Questions of fit: a nanobody against a Marinobacter polyketide cyclase/dehydrase

The starting design is a 114-residue nanobody that sits mainly against the β-strands and neighbouring loops of its target, a Marinobacter polyketide cyclase/dehydrase.

Target sequence: MAMYTIEIDETFDVPRNRVFALFADHGRFGKMLGAPVKRIQDSDQADPNGIGSVRKIGIGPLSLEETVIGFEPDSLIEYTITSMSPIRNHMGRIRFEDSGEGGTRVNYTITFEDIVPFTGKVVSAALEQGIRKGIKRVPKLA

Starting nanobody: QVQLVESGGGLVQAGGSLRLSCAASGSISSYIWMGWYRQAPGKQRELVAAIFRNGNLRYADSVKGRFTLSRDNAKNTVYLQMNSLKPEDTAVYYCNVITKRFYWGQGTQVTVSS

Folding the sequences together gives this model.
């Protein structure tokens, strides 16, 4: 069983509250990544995207559910897979910081362990490429 | 249905220690995650520390090195040992578990005086 880490660190000339809003809204997050995403459970906090909210990613029997486990406005989003999955102990963390001159630095890390040996390398590569491609849409969508 | 019983909060001087306990109903093997959040007045609830079913630990950056989360599977209980407490650690601390959904305890007040 191996542990995998993805780290993406990017800076955008977009205000932090606007970048955060894009990532925090489950539907807009899905549009950014090019994946079907629907919030299927609201948070019991003021923001329905907050802690305890659940999003469904994908369609039909191959879909995954992720639950928001950390939510600090304009600063932090954390989530984990809470449905059946080919990986375990998945943790996504997205940190948002000012980058100077009104811009935003985003640090996006994902850690997980594979269930079937050697499958985690493929999963890691696909996730990293998908997120890197999607995150380039931030200036357009934010 | 999950029931959570928290204990161990109180008033302590800066630099002091407290140990929080959270006992959960049911088998700990059914939980994806068990841990602690905190909420200071006027602030959002934030993750403090948690443990995955397999024993992996997560800590907020602000508490690393000072707080230690441990688990007693036989008692279905997690403990949060809080050392080197600071006034900014003052908050209501909530136990949390995830099975299919989030379940919260009632909260226990921790107050750190300067």

Numbering is sequential along each chain and follows no antibody scheme. Every structure and effect here is computed, by comparing predicted interfaces, and none is measured.

The binder's framework residues Y37 and W104 and its CDR3 residue F102 gather around target I51, and Y37 also hydrogen-bonds to the backbone of target I69. In CDR1, I32 and W33 rest on target T82, I69 and M91, while CDR2 reaches target N89, M91, T111 and E113. Each round mutates the parent sequence, meaning the best binder so far.

Q: In CDR2, the binder's R58 lies against target M91 and hydrogen-bonds to target T111. How would R to G at position 58 change engagement with the target?

A: It is predicted to weaken engagement greatly, and the parent stays. The variant cannot be placed reliably on the target. Glycine removes the side chain and loosens the backbone, and either could be responsible.

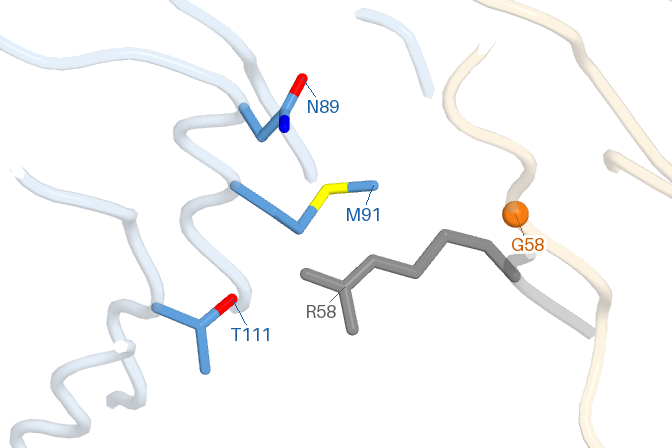
R to G at position 58 near target N89, M91 and T111, with the old side chain gray, the new residue orange and target residues blue. Only one of the repeated predictions is pictured each time, with dashes for its possible hydrogen bonds; the discussion ignores those that don't recur across predictions.

Q: In CDR3, the binder's R101 only grazes target Q41. With R to N at position 101, would the complex be more or less stable?

A: Less stable, by prediction, so the mutation is dropped. N101 still grazes Q41, but binder N54 loses its hydrogen bond to target E113, and binder F102 leaves target I69. Arginine may help set the pose in a way its own contacts do not reveal.

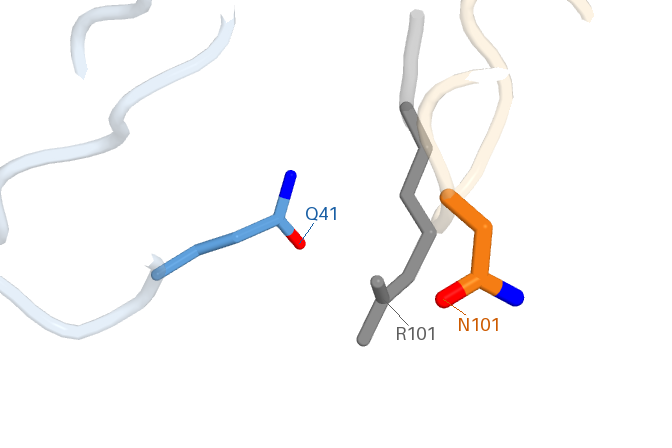
R to N at position 101, beside target Q41.

Q: The binder's F52 touches target N89, and its F102 covers target I51, G52, T67 and I69. Is a variant with F to Y at position 52 and F to I at position 102 worth pursuing?

A: Not for binding, which is predicted to be about unchanged; the parent is kept. Y52 touches and hydrogen-bonds to target T80, I102 retains only G52, and binder N54 loses its bond to target E113. A gain may be cancelling a loss, though this round cannot separate them.

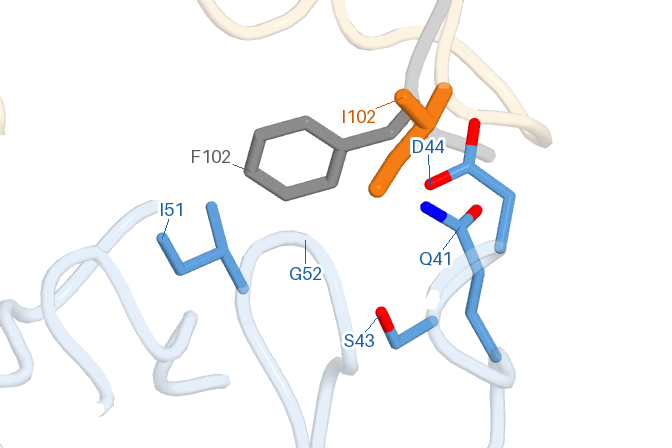
F to I at position 102 near target Q41, I51 and G52, with the old binder laid onto the new pose.

Q: The binder's I32 rests on target T82, and F102 spans the patch around target G52. How would I to P at position 32 with F to V at position 102 change engagement?

A: Modelled engagement weakens, and neither is kept. P32 has no lasting target contact and V102 reaches only G52, although binder I98 now meets target T67. Either loss of packing could be the cause.

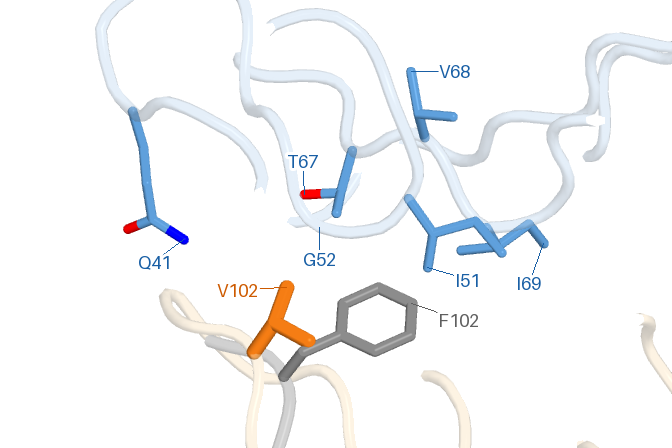
F to V at position 102, beside target I51, G52, T67 and I69.

Q: The binder's R101 brushes target Q41, next to F102 on its patch. With R to A at position 101 and F to Y at position 102, would the complex be more or less stable?

A: It is computed to be less stable, and the parent stands. No dependable pose emerges, so the cost cannot be assigned to either the missing arginine or the added hydroxyl.

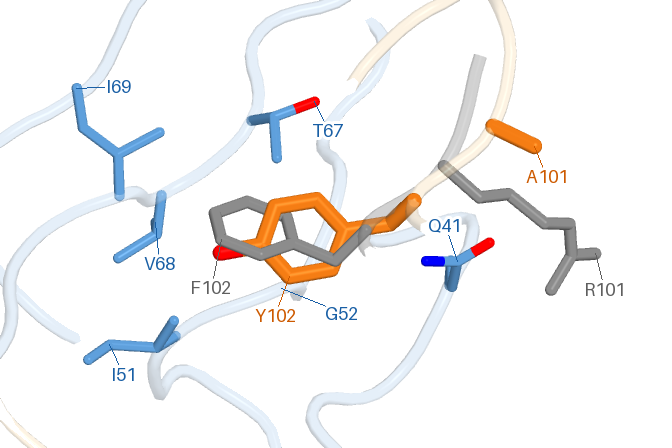
F to Y at position 102 and R to A at position 101, near target Q41, I51, G52 and T67.

Q: The binder's N54 hydrogen-bonds to target N89 and E113, while R101 skims target Q41. Is N to V at position 54 with R to D at position 101 worth pursuing?

A: No, it is predicted to bind far worse, and both are discarded. The placement is again uncertain. Valine's side chain cannot form hydrogen bonds, and aspartate reverses a charge, so either might hurt.

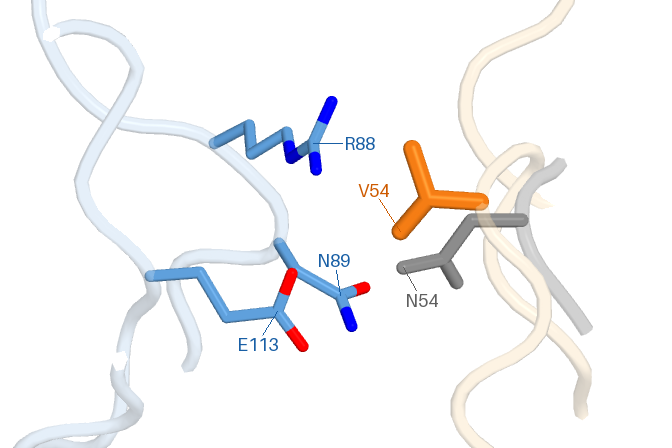
N to V at position 54, near target R88, N89 and E113.

Q: The binder's W33 lies on target I69 and M91. How would W to F at position 33 change engagement?

A: It is predicted to strengthen engagement, and F33 enters the parent sequence. The smaller ring keeps I69 but gives up M91, and binder N54 loses its bond to target N89. These losses do not explain the gain; perhaps less bulk lets neighbouring side chains settle better.

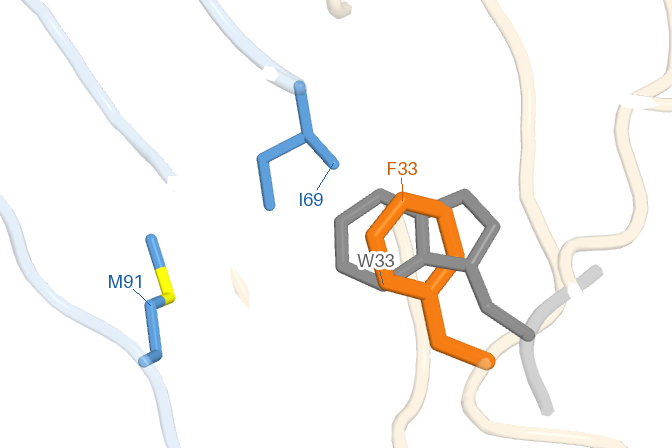
W to F at position 33, beside target I69 and M91.

Q: The binder's R58 now touches target M91 and forms a salt bridge with target E78, close to the like-charged target R93. With R to W at position 58, would the complex be more or less stable?

A: Far less stable in the model, so arginine stays. The variant finds no trustworthy pose. Tryptophan cannot replace the salt bridge, which may matter in this parent.

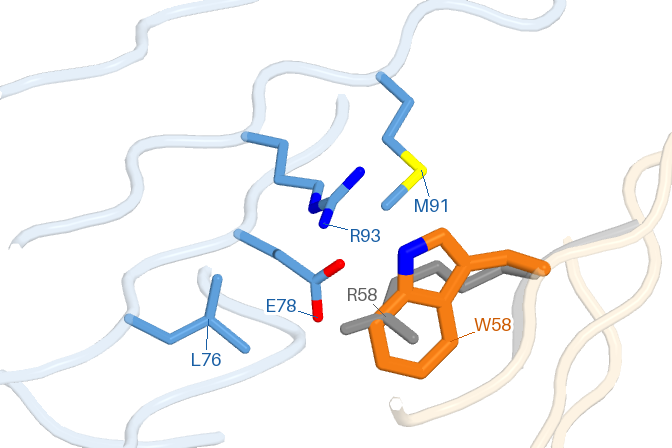
R to W at position 58 near target E78, M91 and R93, with the variant laid onto the earlier design's pose.

Q: The binder's F102 covers target I51, G52 and T67. Is F to V at position 102, on its own, worth pursuing?

A: No, predicted binding is far worse, and the parent is unchanged. V102 touches only G52. Valine is hydrophobic, but apparently too small to cover the surface that the flat ring does.

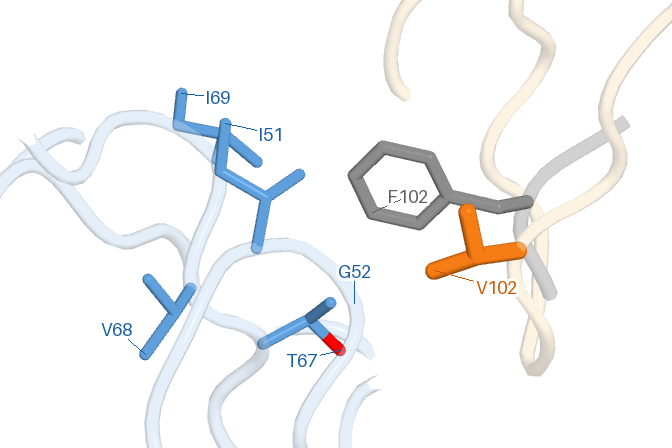
F to V at position 102, near target I51, G52 and T67.

Q: With the binder's F102 still on those three target residues, how would F to H at position 102 change engagement?

A: Computed engagement weakens, and F102 remains. H102 keeps target G52 and T67 but misses I51. A smaller, more polar ring seems to be only a partial substitute, though it costs less than valine.

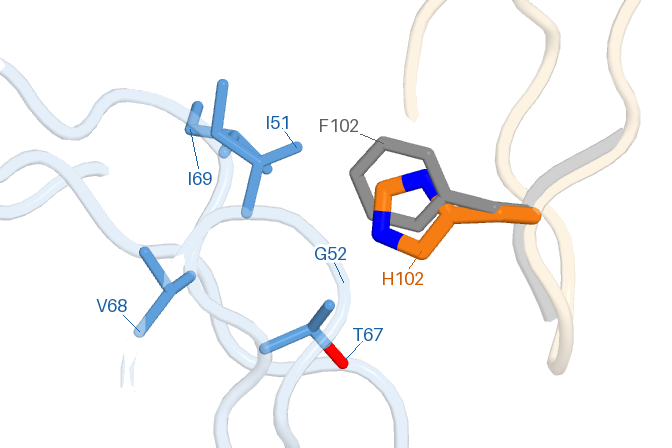
F to H at position 102, near target I51, G52 and T67.

Q: The binder's F52 now rests on target M91, and its N56 just reaches target M3. With F to W at position 52 and N to Y at position 56, would the complex be more or less stable?

A: More stable, by prediction, and both join the parent sequence. W52 contacts target I69, T80 and M91 and hydrogen-bonds to T80, while Y56 lies against target M3 and N89. Binder N54 trades its bond to target E113 for one to N89, and binder W104 gains one to target D44. Larger rings with polar groups plausibly suit this partly polar surface, but the credit belongs to the pair.

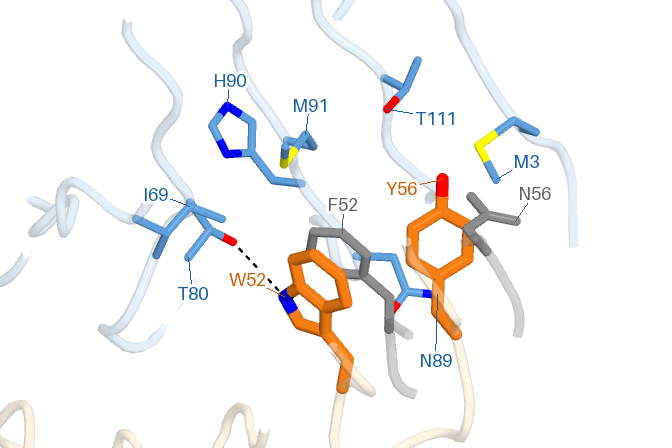
F to W at position 52 and N to Y at position 56, near target M3, I69, T80, N89 and M91.

Q: The binder's R58 sits on target M91 near target R93, now without the salt bridge. Is R to N at position 58 worth pursuing?

A: No, it is expected to bind worse and is set aside. N58 keeps M91 and hydrogen-bonds to R93. However, binder K64 comes near that same positive residue, and binder W104 loses its bond to target D44. Removing one charge repulsion is apparently not enough when the replacement is small.

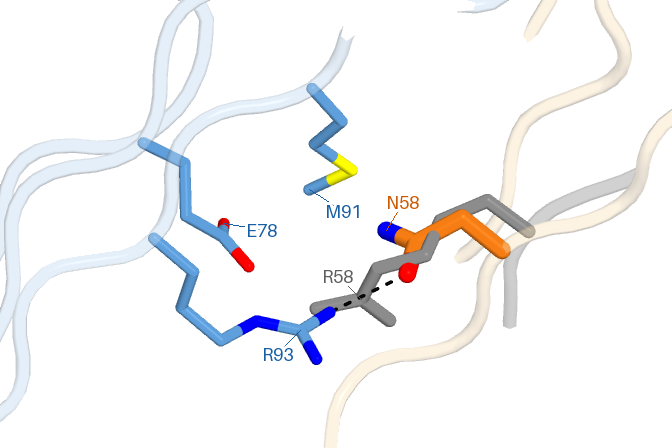
R to N at position 58, beside target E78, M91 and R93.

Q: The binder's Y56 touches target M3 and N89, and R58 touches target M91. How would Y to D at position 56 with R to L at position 58 change engagement?

A: The prediction is weaker engagement, so the parent holds. D56 hydrogen-bonds to N89 but brings its negative charge near target E113. L58 makes only glancing contacts, and binder W52 loses target I69 and its bond to T80. Repulsion and thinner packing may both contribute.

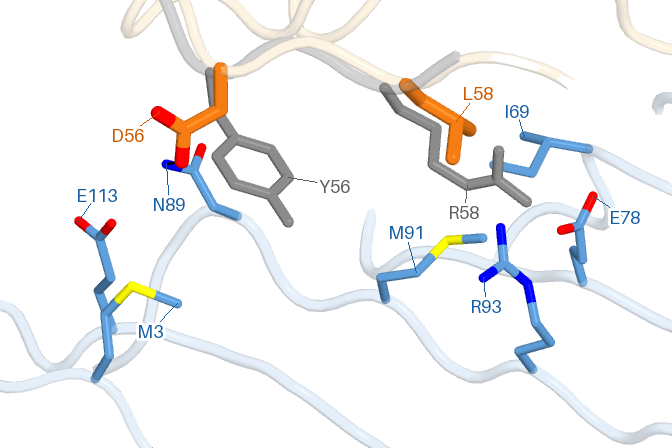
R to L at position 58 and Y to D at position 56, near target M3, N89, M91, R93 and E113.

Q: The binder's R101 now lies against target Q41 and hydrogen-bonds to it. With R to E at position 101, would the complex be more or less stable?

A: Much less stable in the model, and R101 is retained. E101 makes no persistent contact, and binder W104 loses its bond to target D44. A negative charge is probably unwelcome in a region with acidic target residues such as D44 and E65.

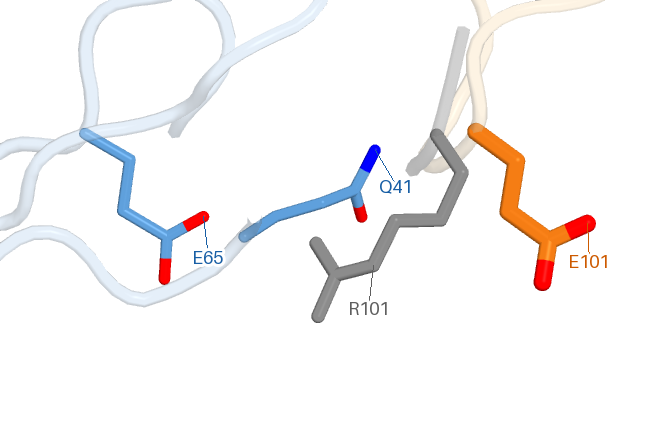
R to E at position 101, near target Q41 and E65.

Q: The binder's R58 still rests on target M91, close to target R93. Is R to W at position 58 worth pursuing in the present parent?

A: Yes, it is predicted to bind far better, and W58 is carried forward. The ring lies against both M91 and R93. Binder Q44 and L47 gain target E72 and I69, respectively, while binder W52 leaves I69 and binder D61 loses a salt bridge to target R95.

Tryptophan removes a like-charge pairing and offers a broad face that can suit methionine and arginine. The same mutation fared very poorly before W52 and Y56 arrived. Those neighbours probably changed the setting, as arginine no longer had a salt bridge with target E78 to lose.

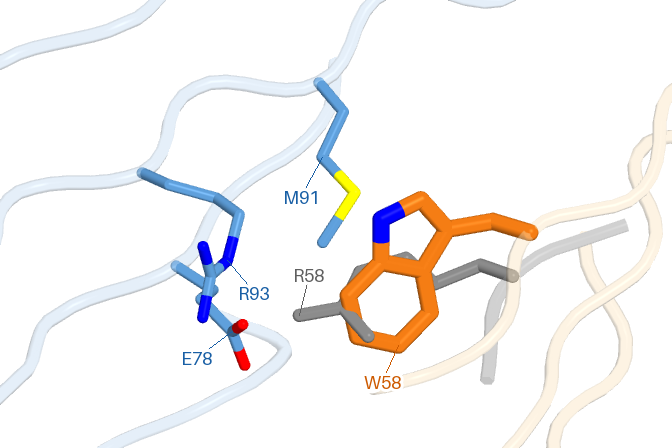
R to W at position 58, beside target E78, M91 and R93.

Q: The binder's F102 continues to cover target I51, G52 and T67. How would F to A at position 102 change engagement?

A: Predicted engagement falls sharply, and the mutation is rejected. A102 only brushes target Q41, D44 and G52, and binder I98 loses target T82. A methyl group presumably leaves most of the patch uncovered.

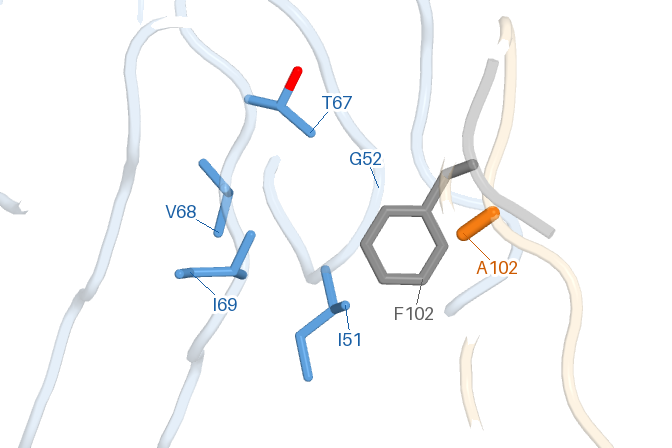
F to A at position 102, near target I51, G52 and T67.

Q: The binder's W58 spans target M91 and R93. With W to L at position 58, would the complex be more or less stable?

A: Far less stable, as computed, so W58 stays. L58 keeps M91 but loses R93, while binder L47 and W52 lose their packing on target I69 and T80, respectively. This suggests that the ring's breadth matters beyond being hydrophobic and uncharged.

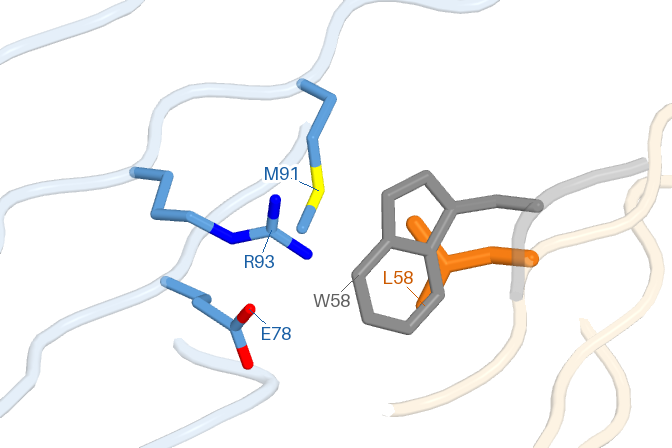
W to L at position 58, beside target E78, M91 and R93.

The best design overall carries W to F at position 33, F to W at position 52, N to Y at position 56 and R to W at position 58. It is predicted to bind far better than the start, with a confidently modelled interface.

Final nanobody: QVQLVESGGGLVQAGGSLRLSCAASGSISSYIFMGWYRQAPGKQRELVAAIWRNGYLWYADSVKGRFTLSRDNAKNTVYLQMNSLKPEDTAVYYCNVITKRFYWGQGTQVTVSS

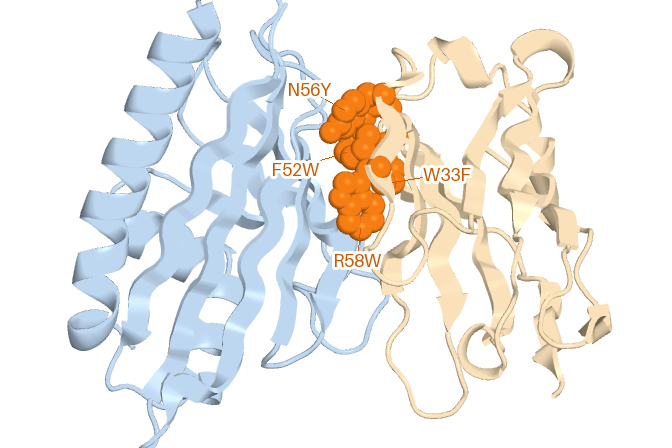
The whole final complex, with the target pale blue, the binder pale orange and the side chains that differ from the start as orange spheres.

Q: What does this target want from a binder?

A: The predictions favor aromatic side chains across its strands. Binder F102 covers target I51, G52 and T67, flanked by framework Y37 and W104, while F33 is preferred to tryptophan against target I69. In CDR2, they favor W52 on target T80 and M91 together with Y56 on target M3 and N89. With that pair present, W58 is favored across target M91 and R93. Binder R101 and N54 supply hydrogen bonds to target Q41 and N89, although N54 is never tested alone.

The predictions argue against smaller side chains at positions 58 and 102, and against replacing R101, especially with an acid. They also warn against judging a mutation apart from its neighbours, since tryptophan at position 58 is costly in one parent and valuable in another.